Engineer: The target is a CAP domain-containing protein from Protofrankia: MDQRLEQGPEAVRLGQDRRRDPRDPRRLLPANQRLRTLAAQRHSEDMAANSYMDHVSLDGRTMTDRATASGYRYRMLGENVAAGQNSPAEVMDGWMNSPGHRRNILNGEFTQIGVGYARGGSYGIYWTQVFGTPA
The starting antibody Fv, numbered sequentially along each chain, is: VH: QVQLQESGPGLVKPSETLSLTCTVSGGSISGHRLNWIRQPPGKGLEWIGYIYPSGSTKYNPSLKSRVSISTDTSKNQFSLKLSSVTAADTAVYYCVRFGYGGGGNFLLGGGEAEFIWGQGTMVTVSS VL: DIQLTQSPSFLSASVGDRVTITCRASQGIFDELAWYQQKPGKAPNLLIYAADSLESGVPSRFSGSGSGTEFTLTISSLQPEDFATYYCQQYYTAWWTFGQGTKLEIK

In silico complex, binder last:
Amino acid sequence: MDQRLEQGPEAVRLGQDRRRDPRDPRRLLPANQRLRTLAAQRHSEDMAANSYMDHVSLDGRTMTDRATASGYRYRMLGENVAAGQNSPAEVMDGWMNSPGHRRNILNGEFTQIGVGYARGGSYGIYWTQVFGTPA
Amino acid sequence: QVQLQESGPGLVKPSETLSLTCTVSGGSISGHRLNWIRQPPGKGLEWIGYIYPSGSTKYNPSLKSRVSISTDTSKNQFSLKLSSVTAADTAVYYCVRFGYGGGGNFLLGGGEAEFIWGQGTMVTVSS
Amino acid sequence: DIQLTQSPSFLSASVGDRVTITCRASQGIFDELAWYQQKPGKAPNLLIYAADSLESGVPSRFSGSGSGTEFTLTISSLQPEDFATYYCQQYYTAWWTFGQGTKLEIK
Repeated sequence: MDQRLEQGPEAVRLGQDRRRDPRDPRRLLPANQRLRTLAAQRHSEDMAANSYMDHVSLDGRTMTDRATASGYRYRMLGENVAAGQNSPAEVMDGWMNSPGHRRNILNGEFTQIGVGYARGGSYGIYWTQVFGTPA
Repeated sequence: QVQLQESGPGLVKPSETLSLTCTVSGGSISGHRLNWIRQPPGKGLEWIGYIYPSGSTKYNPSLKSRVSISTDTSKNQFSLKLSSVTAADTAVYYCVRFGYGGGGNFLLGGGEAEFIWGQGTMVTVSS
Repeated sequence: DIQLTQSPSFLSASVGDRVTITCRASQGIFDELAWYQQKPGKAPNLLIYAADSLESGVPSRFSGSGSGTEFTLTISSLQPEDFATYYCQQYYTAWWTFGQGTKLEIK
């Protein structure tokens, strides 16, 4: 039995493919989707744990470093971050009302997305979107 | 309105330690990347390094062995020490608070950056 | 580190001219580029952040464009007070880097 433990249905994870039986380890597409979601989730956790909000991690890693470290293979990459919003709808509304963030979300060249969030830190909750075009 | 002000001795002798403090008013250092930048007379700008108030630092590799950046959160200040100075370290020194977002809505993206510069302070290294 | 190369290094122009300054990055920096104006004896003054976003209080004759590795600063109608040195700066990586500067003289 695959030991995949899913978060509750309240968790919003864009771009993650939840197949009924994802036990085939040779499924390239589901693994690549998990890797970009993992990059987004880890960055949100780092920001929350250390009370900062930045595209550059505390150890100096960029979004491309984080994506590469998670094993995500891409041709194009983008990232949105946010802090303080209490729901996916709230953070999406904020991003869509910001021209730079909106450009990432509406960019037709991006065909893949990974999303993560974490509670903690001075702003209470931190959000990351990682956008990609597969290599 | 957030303001940054550099302070410290304007004259430092060779081989000694240059020490500067940046005082932040009208806003907090918490949650922000706190930078030092310098500019030799008639030359371009050089990033020295930063600190997050959590204690995490990053330094320009060309200066790393001689640089220390620290914070004093209770005074809303951060400081630069540069050891073993020479005439090549003569410059105007700037502090810069950097972060993403503003106001009460903390939205980040590739384009939502805030830079707050100090006025700069001239430091001359001379006997 | 990411090297930024400005072009031209020196520019002379007349009041009313349209002026374009370019900045090229040695690797992609997305839109994490800022432009500054610096007058003699003064701190750098932020004009543009995020490649194309105008800082509050900066005159609308200034504009920025570009992404990836190629960026431009444009002054649509040069004014006498625009005599200064202009710098680009990338903030995509932890290690900030600046262009070498473009000195703009008004004829």

Analyst: All structures and binding outcomes here are computed, not measured.

Engineer: How's binding affected by VH Y50L+L107N+G110R with VL A94L?

Analyst: Very negatively, in the prediction. VH Tyr50 in CDR-H2 originally skims target Val56, Ser57, Leu58 and Gly60, while the other positions contribute little contact. The mutant cannot be placed reliably, so the cause is unclear. The starting design remains our reference.

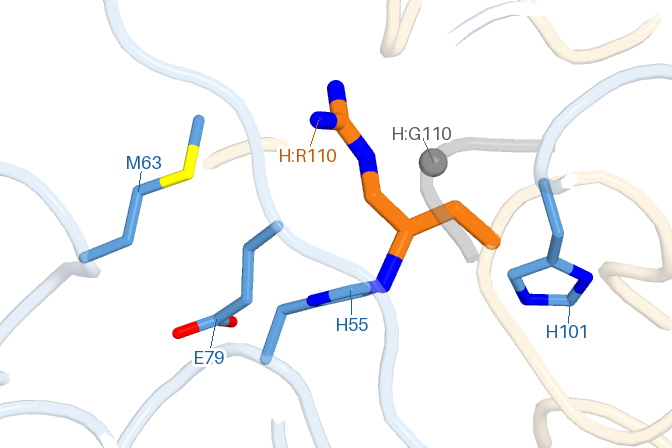
VH G110R, with the old side chain gray, the new one orange, and target His55, Met63, Glu79 and His101 blue. Each close-up shows one of several predicted models, with close polar atoms joined by dashes; the description keeps to bonds found in a majority of the models.

Engineer: Can VH Y50N+G110A be regarded as beneficial?

Analyst: No, it is predicted to be highly detrimental, leaving no dependable binding mode. VH Gly110 in CDR-H3 has no lasting contact to lose. Its flexibility or the tyrosine's bulk may matter.

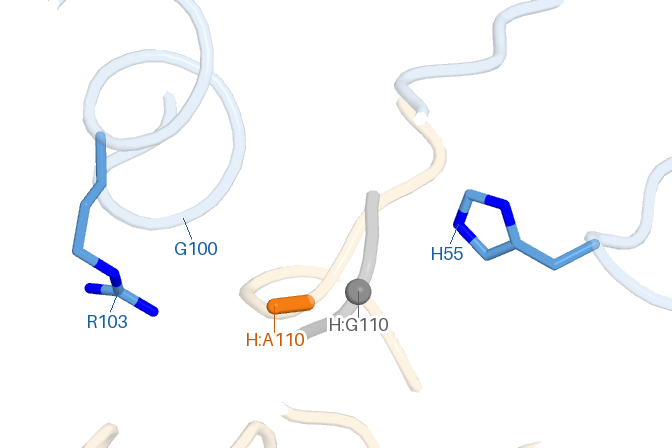
VH G110A with target His55, Gly100 and Arg103.

Engineer: How would you describe the impact of VH L107N with VL E32K?

Analyst: Negligible, by prediction. VH position 107 in CDR-H3 gives up a faint contact with target Gln85, and VL position 32 in CDR-L1 grazes target His55 with either charge. VH Glu112 gains a hydrogen bond to target Gly100's backbone, but the reference stays.

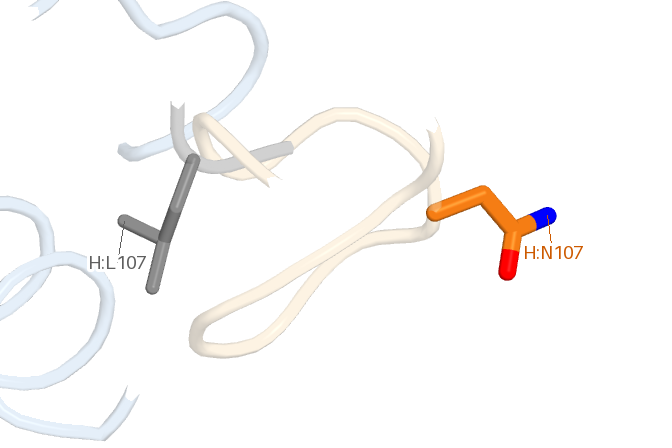
VH L107N, old binder overlaid on the new pose, with no target residue close enough to draw.

Engineer: Good or bad for binding: VH S56N+F106I+L107H+G110P?

Analyst: Neither, as modelled. In CDR-H3, Ile106 trades target Tyr123 for Gln85, while His107 and Pro110 meet target Met53 and His55, respectively. Lost hydrogen bonds, from VH Ser56 to target Leu58's backbone and VH Glu112 to target Ser98, may offset that packing.

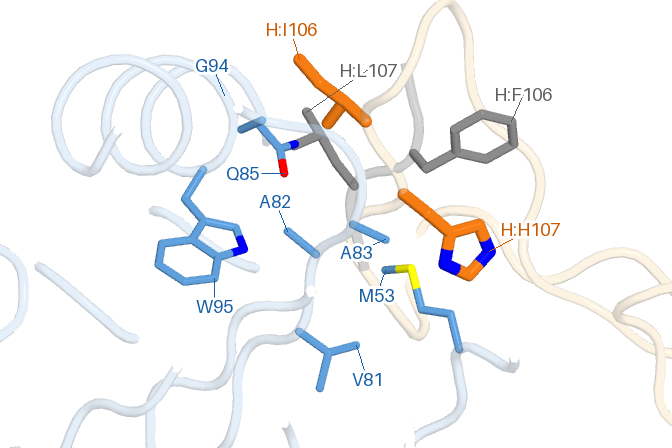
VH L107H+F106I with target Met53, Ala83, Gln85 and Trp95.

Engineer: Compared with the reference, does VH Y50T+Y100L improve binding?

Analyst: No, predicted binding declines sharply, and placement becomes uncertain. In the reference, VH Tyr100 in CDR-H3 rests against target Asp54 and His55. Leucine may replace that flat ring poorly, though VH Tyr50 changes too.

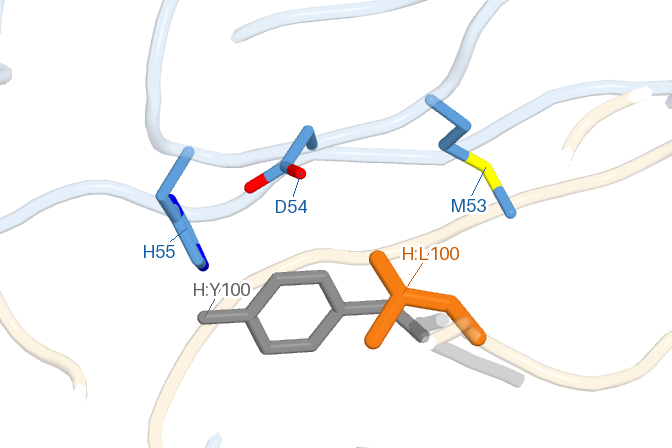
VH Y100L, overlaid on the earlier pose, with target Met53, Asp54 and His55.

Engineer: With VH Y100K+L108Y+G110T and VL Y92V, would the complex be more or less stable?

Analyst: Much less stable in the prediction, with no clear docking. Besides VH Tyr100, this removes VL Tyr92 in CDR-L3, which hydrogen-bonds to target Thr62 and Thr64 and contacts Met63. Valine's side chain cannot make those bonds, which may contribute.

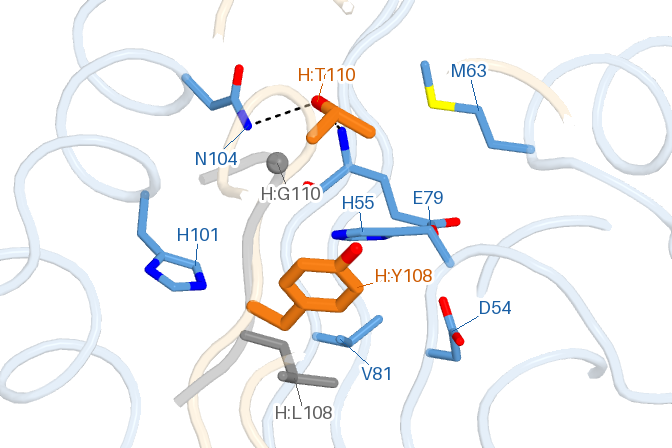
VH L108Y+G110T with target Asp54, His55, Val81 and His101.

Engineer: How's binding affected by VH R33M+S56I+L108Y+G109S?

Analyst: Very negatively, as computed, and no trustworthy arrangement emerges. VH Arg33 in CDR-H1 normally forms a salt bridge with target Asp54, and VH Ser56 in CDR-H2 hydrogen-bonds to target Leu58's backbone. Nonpolar replacements can supply neither, a plausible cause.

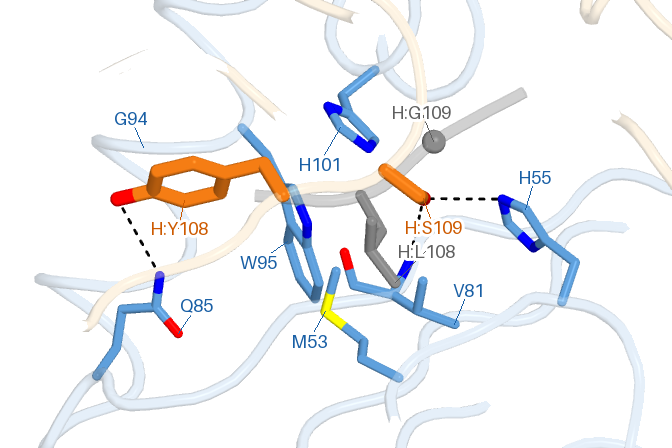
VH L108Y+G109S with target Met53, His55, Gln85 and Trp95.

Engineer: Can VH F98Y+L108M be regarded as beneficial?

Analyst: No, it is predicted to be inconsequential. In CDR-H3, either ring at 98 just brushes target Asp54. VH Met108 adds backbone hydrogen bonds to target His55 and His101, but VH Tyr100 moves from target Asp54 and His55 to Met53, perhaps cancelling the gain.

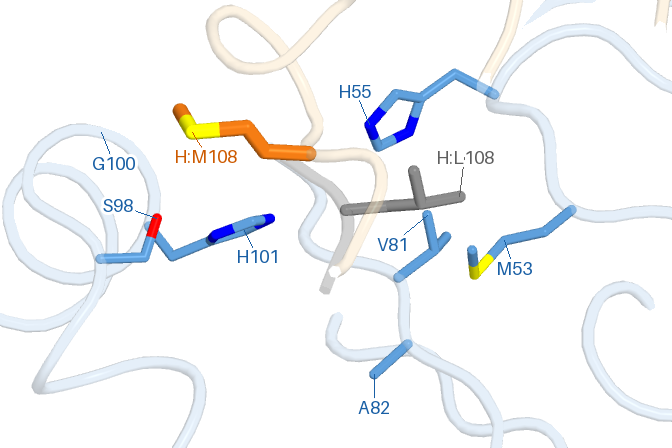
VH L108M with target Met53, His55 and His101.

Engineer: How would you describe the impact of VH R33N+K58S+F98H+Y100S?

Analyst: Strongly negative, by prediction, with the pose unresolved. VH Lys58 and Phe98 only graze the target, so losing VH Arg33's charge and Tyr100's ring, both beside target Asp54, seems the likelier explanation.

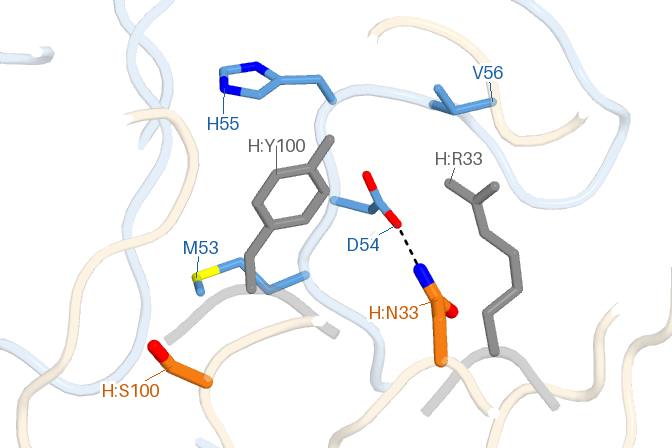
VH Y100S+R33N with target Met53, Asp54, His55 and Val56.

Engineer: Good or bad for binding: VH Y50T+L108N?

Analyst: Bad, as modelled. VH Thr50 makes no lasting contact, and Asn108 merely brushes target Met53. VH Pro53 replaces VH Tyr52 against target Tyr52, while VH Tyr52 and Ser56 lose their hydrogen bonds. VH Tyr50 may therefore help position its CDR-H2 neighbors.

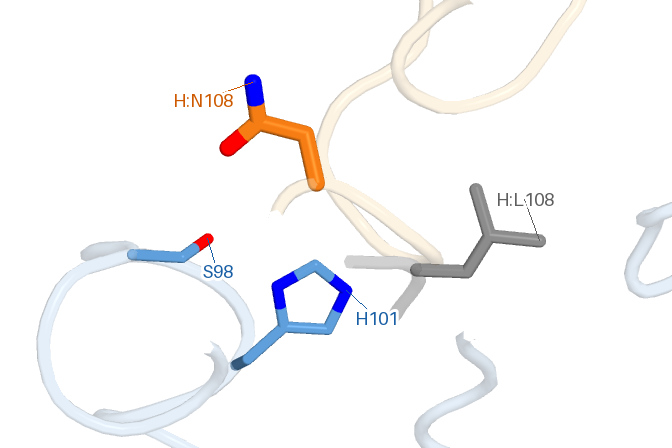
VH L108N, old binder overlaid on the new pose, with target Ser98 and His101.

Engineer: Against the reference, does VH F98R with VL F30N improve binding?

Analyst: No, predicted binding declines. VL Phe30 in CDR-L1 covers target Met63, Thr64 and Leu77, whereas asparagine offers a hydrogen bond to Leu77's backbone, probably poor compensation on a largely nonpolar patch. VH Arg98 only skims target Asp54, and VL Tyr92 loses its bond to target Thr62.

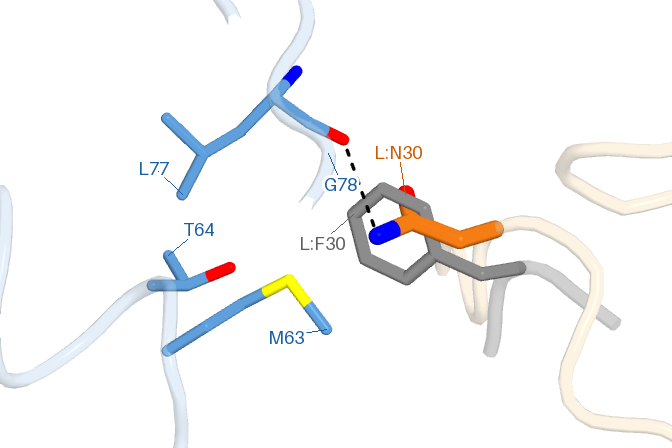
VL F30N with target Met63, Thr64, Leu77 and Gly78.

Engineer: With VH E112L and VL Y92L, would the complex be more or less stable?

Analyst: Less stable, as computed. VH Leu112 in CDR-H3 loses the hydrogen bond to target Ser98. VL Leu92 loses those to target Thr62 and Thr64, keeping only glancing contacts. Either site may need a polar group.

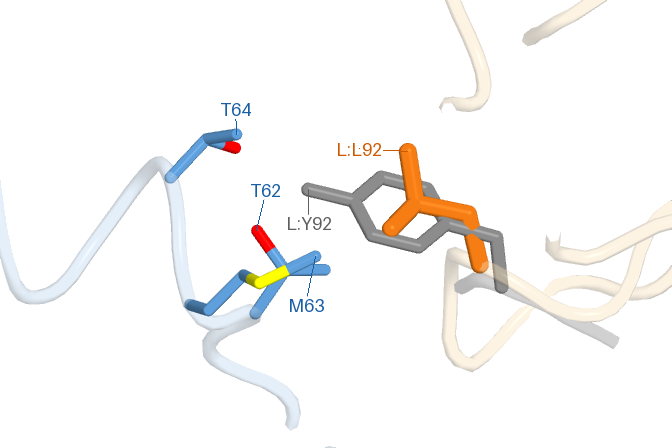
VL Y92L with target Thr62, Met63 and Thr64.

Engineer: How's binding affected by VH Y52P+F98L+L107F with VL Y92V?

Analyst: Very negatively in the prediction, with no credible placement. VH Tyr52 normally lies against target Tyr52 and Leu58 and hydrogen-bonds to Asp54. Proline removes that chemistry and may distort CDR-H2, while VL Tyr92's ring and hydroxyl also go.

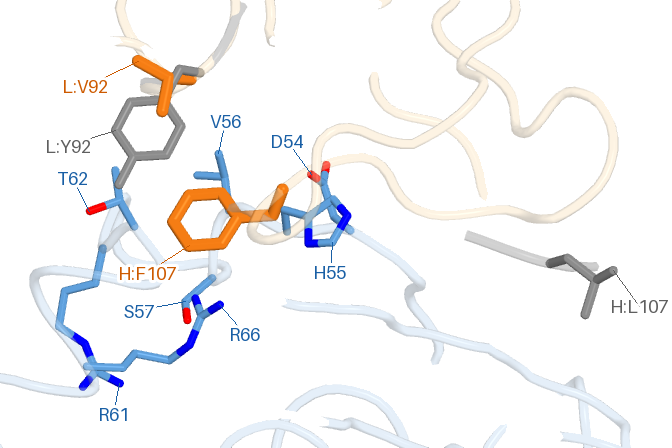
VH L107F and VL Y92V, overlaid on the earlier pose, with target Asp54, Val56 and Thr62.

Engineer: Can VH L107P with VL S53F be regarded as beneficial?

Analyst: Yes, it is predicted to be beneficial and becomes the reference. VL Ser53 in CDR-L2 has no steady partner, whereas phenylalanine lies across target Pro99, Gly100 and Arg103, a surface suited to a flat ring. VH Pro107 makes no lasting contact, though it could help by stiffening CDR-H3.

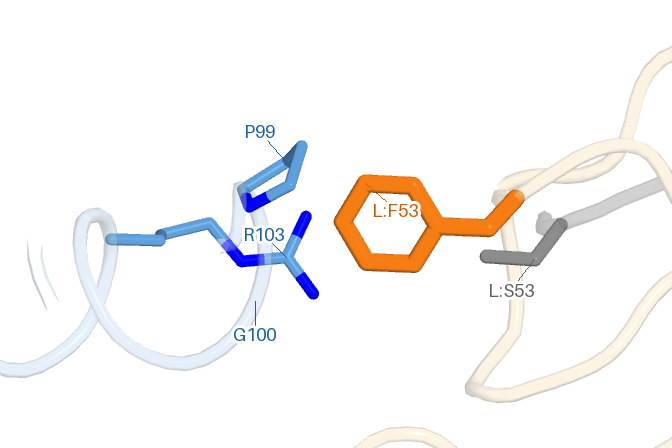
VL S53F with target Pro99, Gly100 and Arg103.

Engineer: How would you describe the impact of VH G31N+F106L+L108R with VL W95V?

Analyst: Positive, by prediction, so this mutant becomes the reference. Unlike glycine, VH Asn31 in CDR-H1 hydrogen-bonds to target Ser122 and rests against Tyr123. VH positions 106 and 108 exchange packing around target Ala83, Gln85, Gly94 and Tyr123 for lighter contacts, and VL position 95 stays unengaged. Asparagine may drive the gain, but no mutant isolates it.

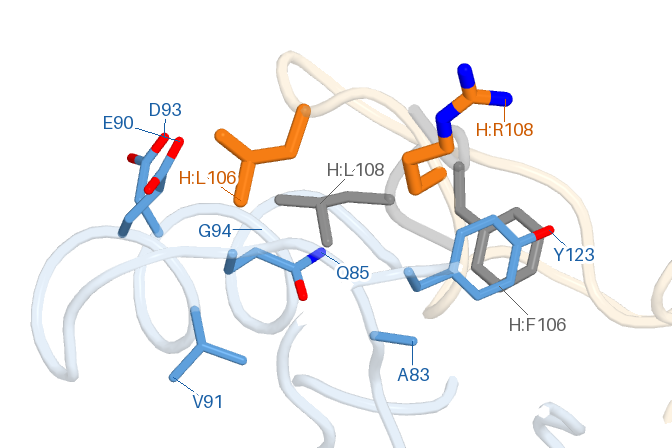
VH L108R+F106L, old binder overlaid on the new pose, with target Ala83, Gln85 and Tyr123.

Engineer: Good or bad for binding: VH N31Q with VL A94L?

Analyst: Bad, as modelled. VH Gln31 additionally reaches target Ser51 and Tyr126, and VL Leu94 in CDR-L3 presses against target Val56 and Gly60. However, VH Arg33 leaves target Val56, VH Ser56 loses its hydrogen bond, and VL Tyr92 leaves target Met63. The extra bulk may displace established contacts.

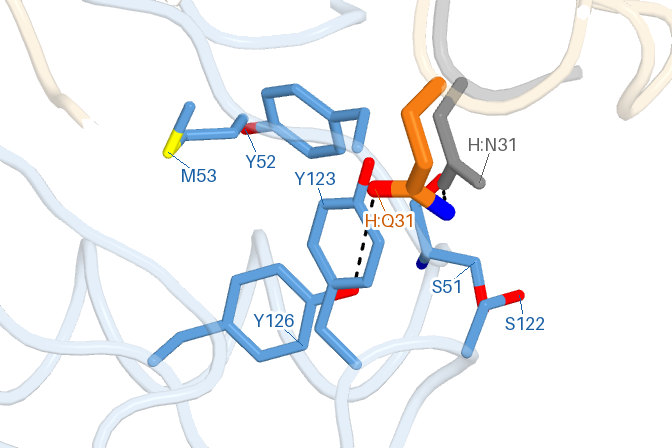
VH N31Q with target Ser51, Ser122, Tyr123 and Tyr126.

Engineer: Compared with the reference, does VH Y52L with VL F30L improve binding?

Analyst: No, predicted binding declines sharply, and the pose shifts. VH Leu52 contacts target Val56 and Leu58 but loses the bond to Asp54. VL Leu30 moves from target Met63 and Leu77 to Met76 and Phe110. Either lost ring may help orient the antibody.

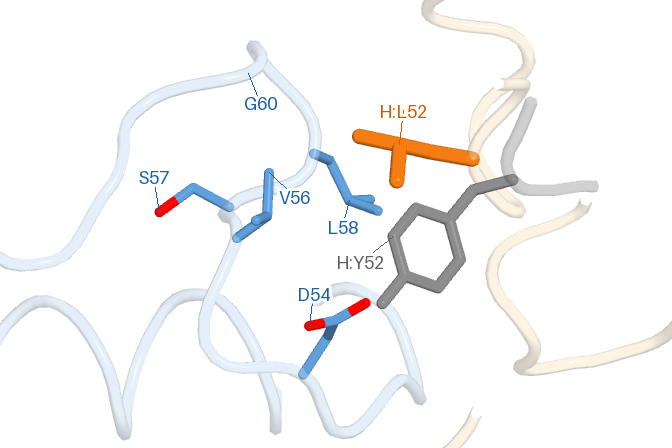
VH Y52L, old binder overlaid on the new pose, with target Asp54, Val56 and Leu58.

Engineer: Which design is best overall?

Analyst: The one carrying the swaps VH G31N+F106L+L107P+L108R and VL S53F+W95V: VH: QVQLQESGPGLVKPSETLSLTCTVSGGSISNHRLNWIRQPPGKGLEWIGYIYPSGSTKYNPSLKSRVSISTDTSKNQFSLKLSSVTAADTAVYYCVRFGYGGGGNLPRGGGEAEFIWGQGTMVTVSS VL: DIQLTQSPSFLSASVGDRVTITCRASQGIFDELAWYQQKPGKAPNLLIYAADFLESGVPSRFSGSGSGTEFTLTISSLQPEDFATYYCQQYYTAVWTFGQGTKLEIK
It is predicted to bind far better than the start, with moderate confidence in its interface.

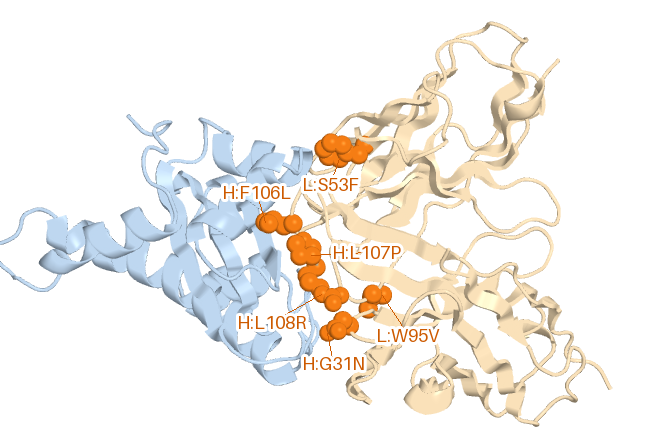
The final complex, with the target pale blue, the binder pale orange and side chains differing from the start as orange spheres.

Engineer: What does this target want from a binder?

Analyst: The predictions favor surrounding target Asp54 with a positive charge at VH 33 and tyrosines at VH 52 and 100. They favor aromatic rings at VL 30 and 92 around target Met63, with Tyr92's hydrogen bonding preserved, and at VL 53 against target Pro99 and Gly100. Acidic VL Asp31 and Asp52 pair with target Arg103, while polar VH Asn31, Ser56 and Glu112 bond to target Ser122, Leu58's backbone and Ser98, respectively.

VH 106 to 108 appear tolerant of change. The predictions disfavor shrinking VH Tyr50, replacing the interface rings with smaller or aliphatic groups, neutralizing VH Arg33, or enlarging VH Asn31 and VL Ala94 together. Since every mutant combines swaps, each single-position preference remains an inference.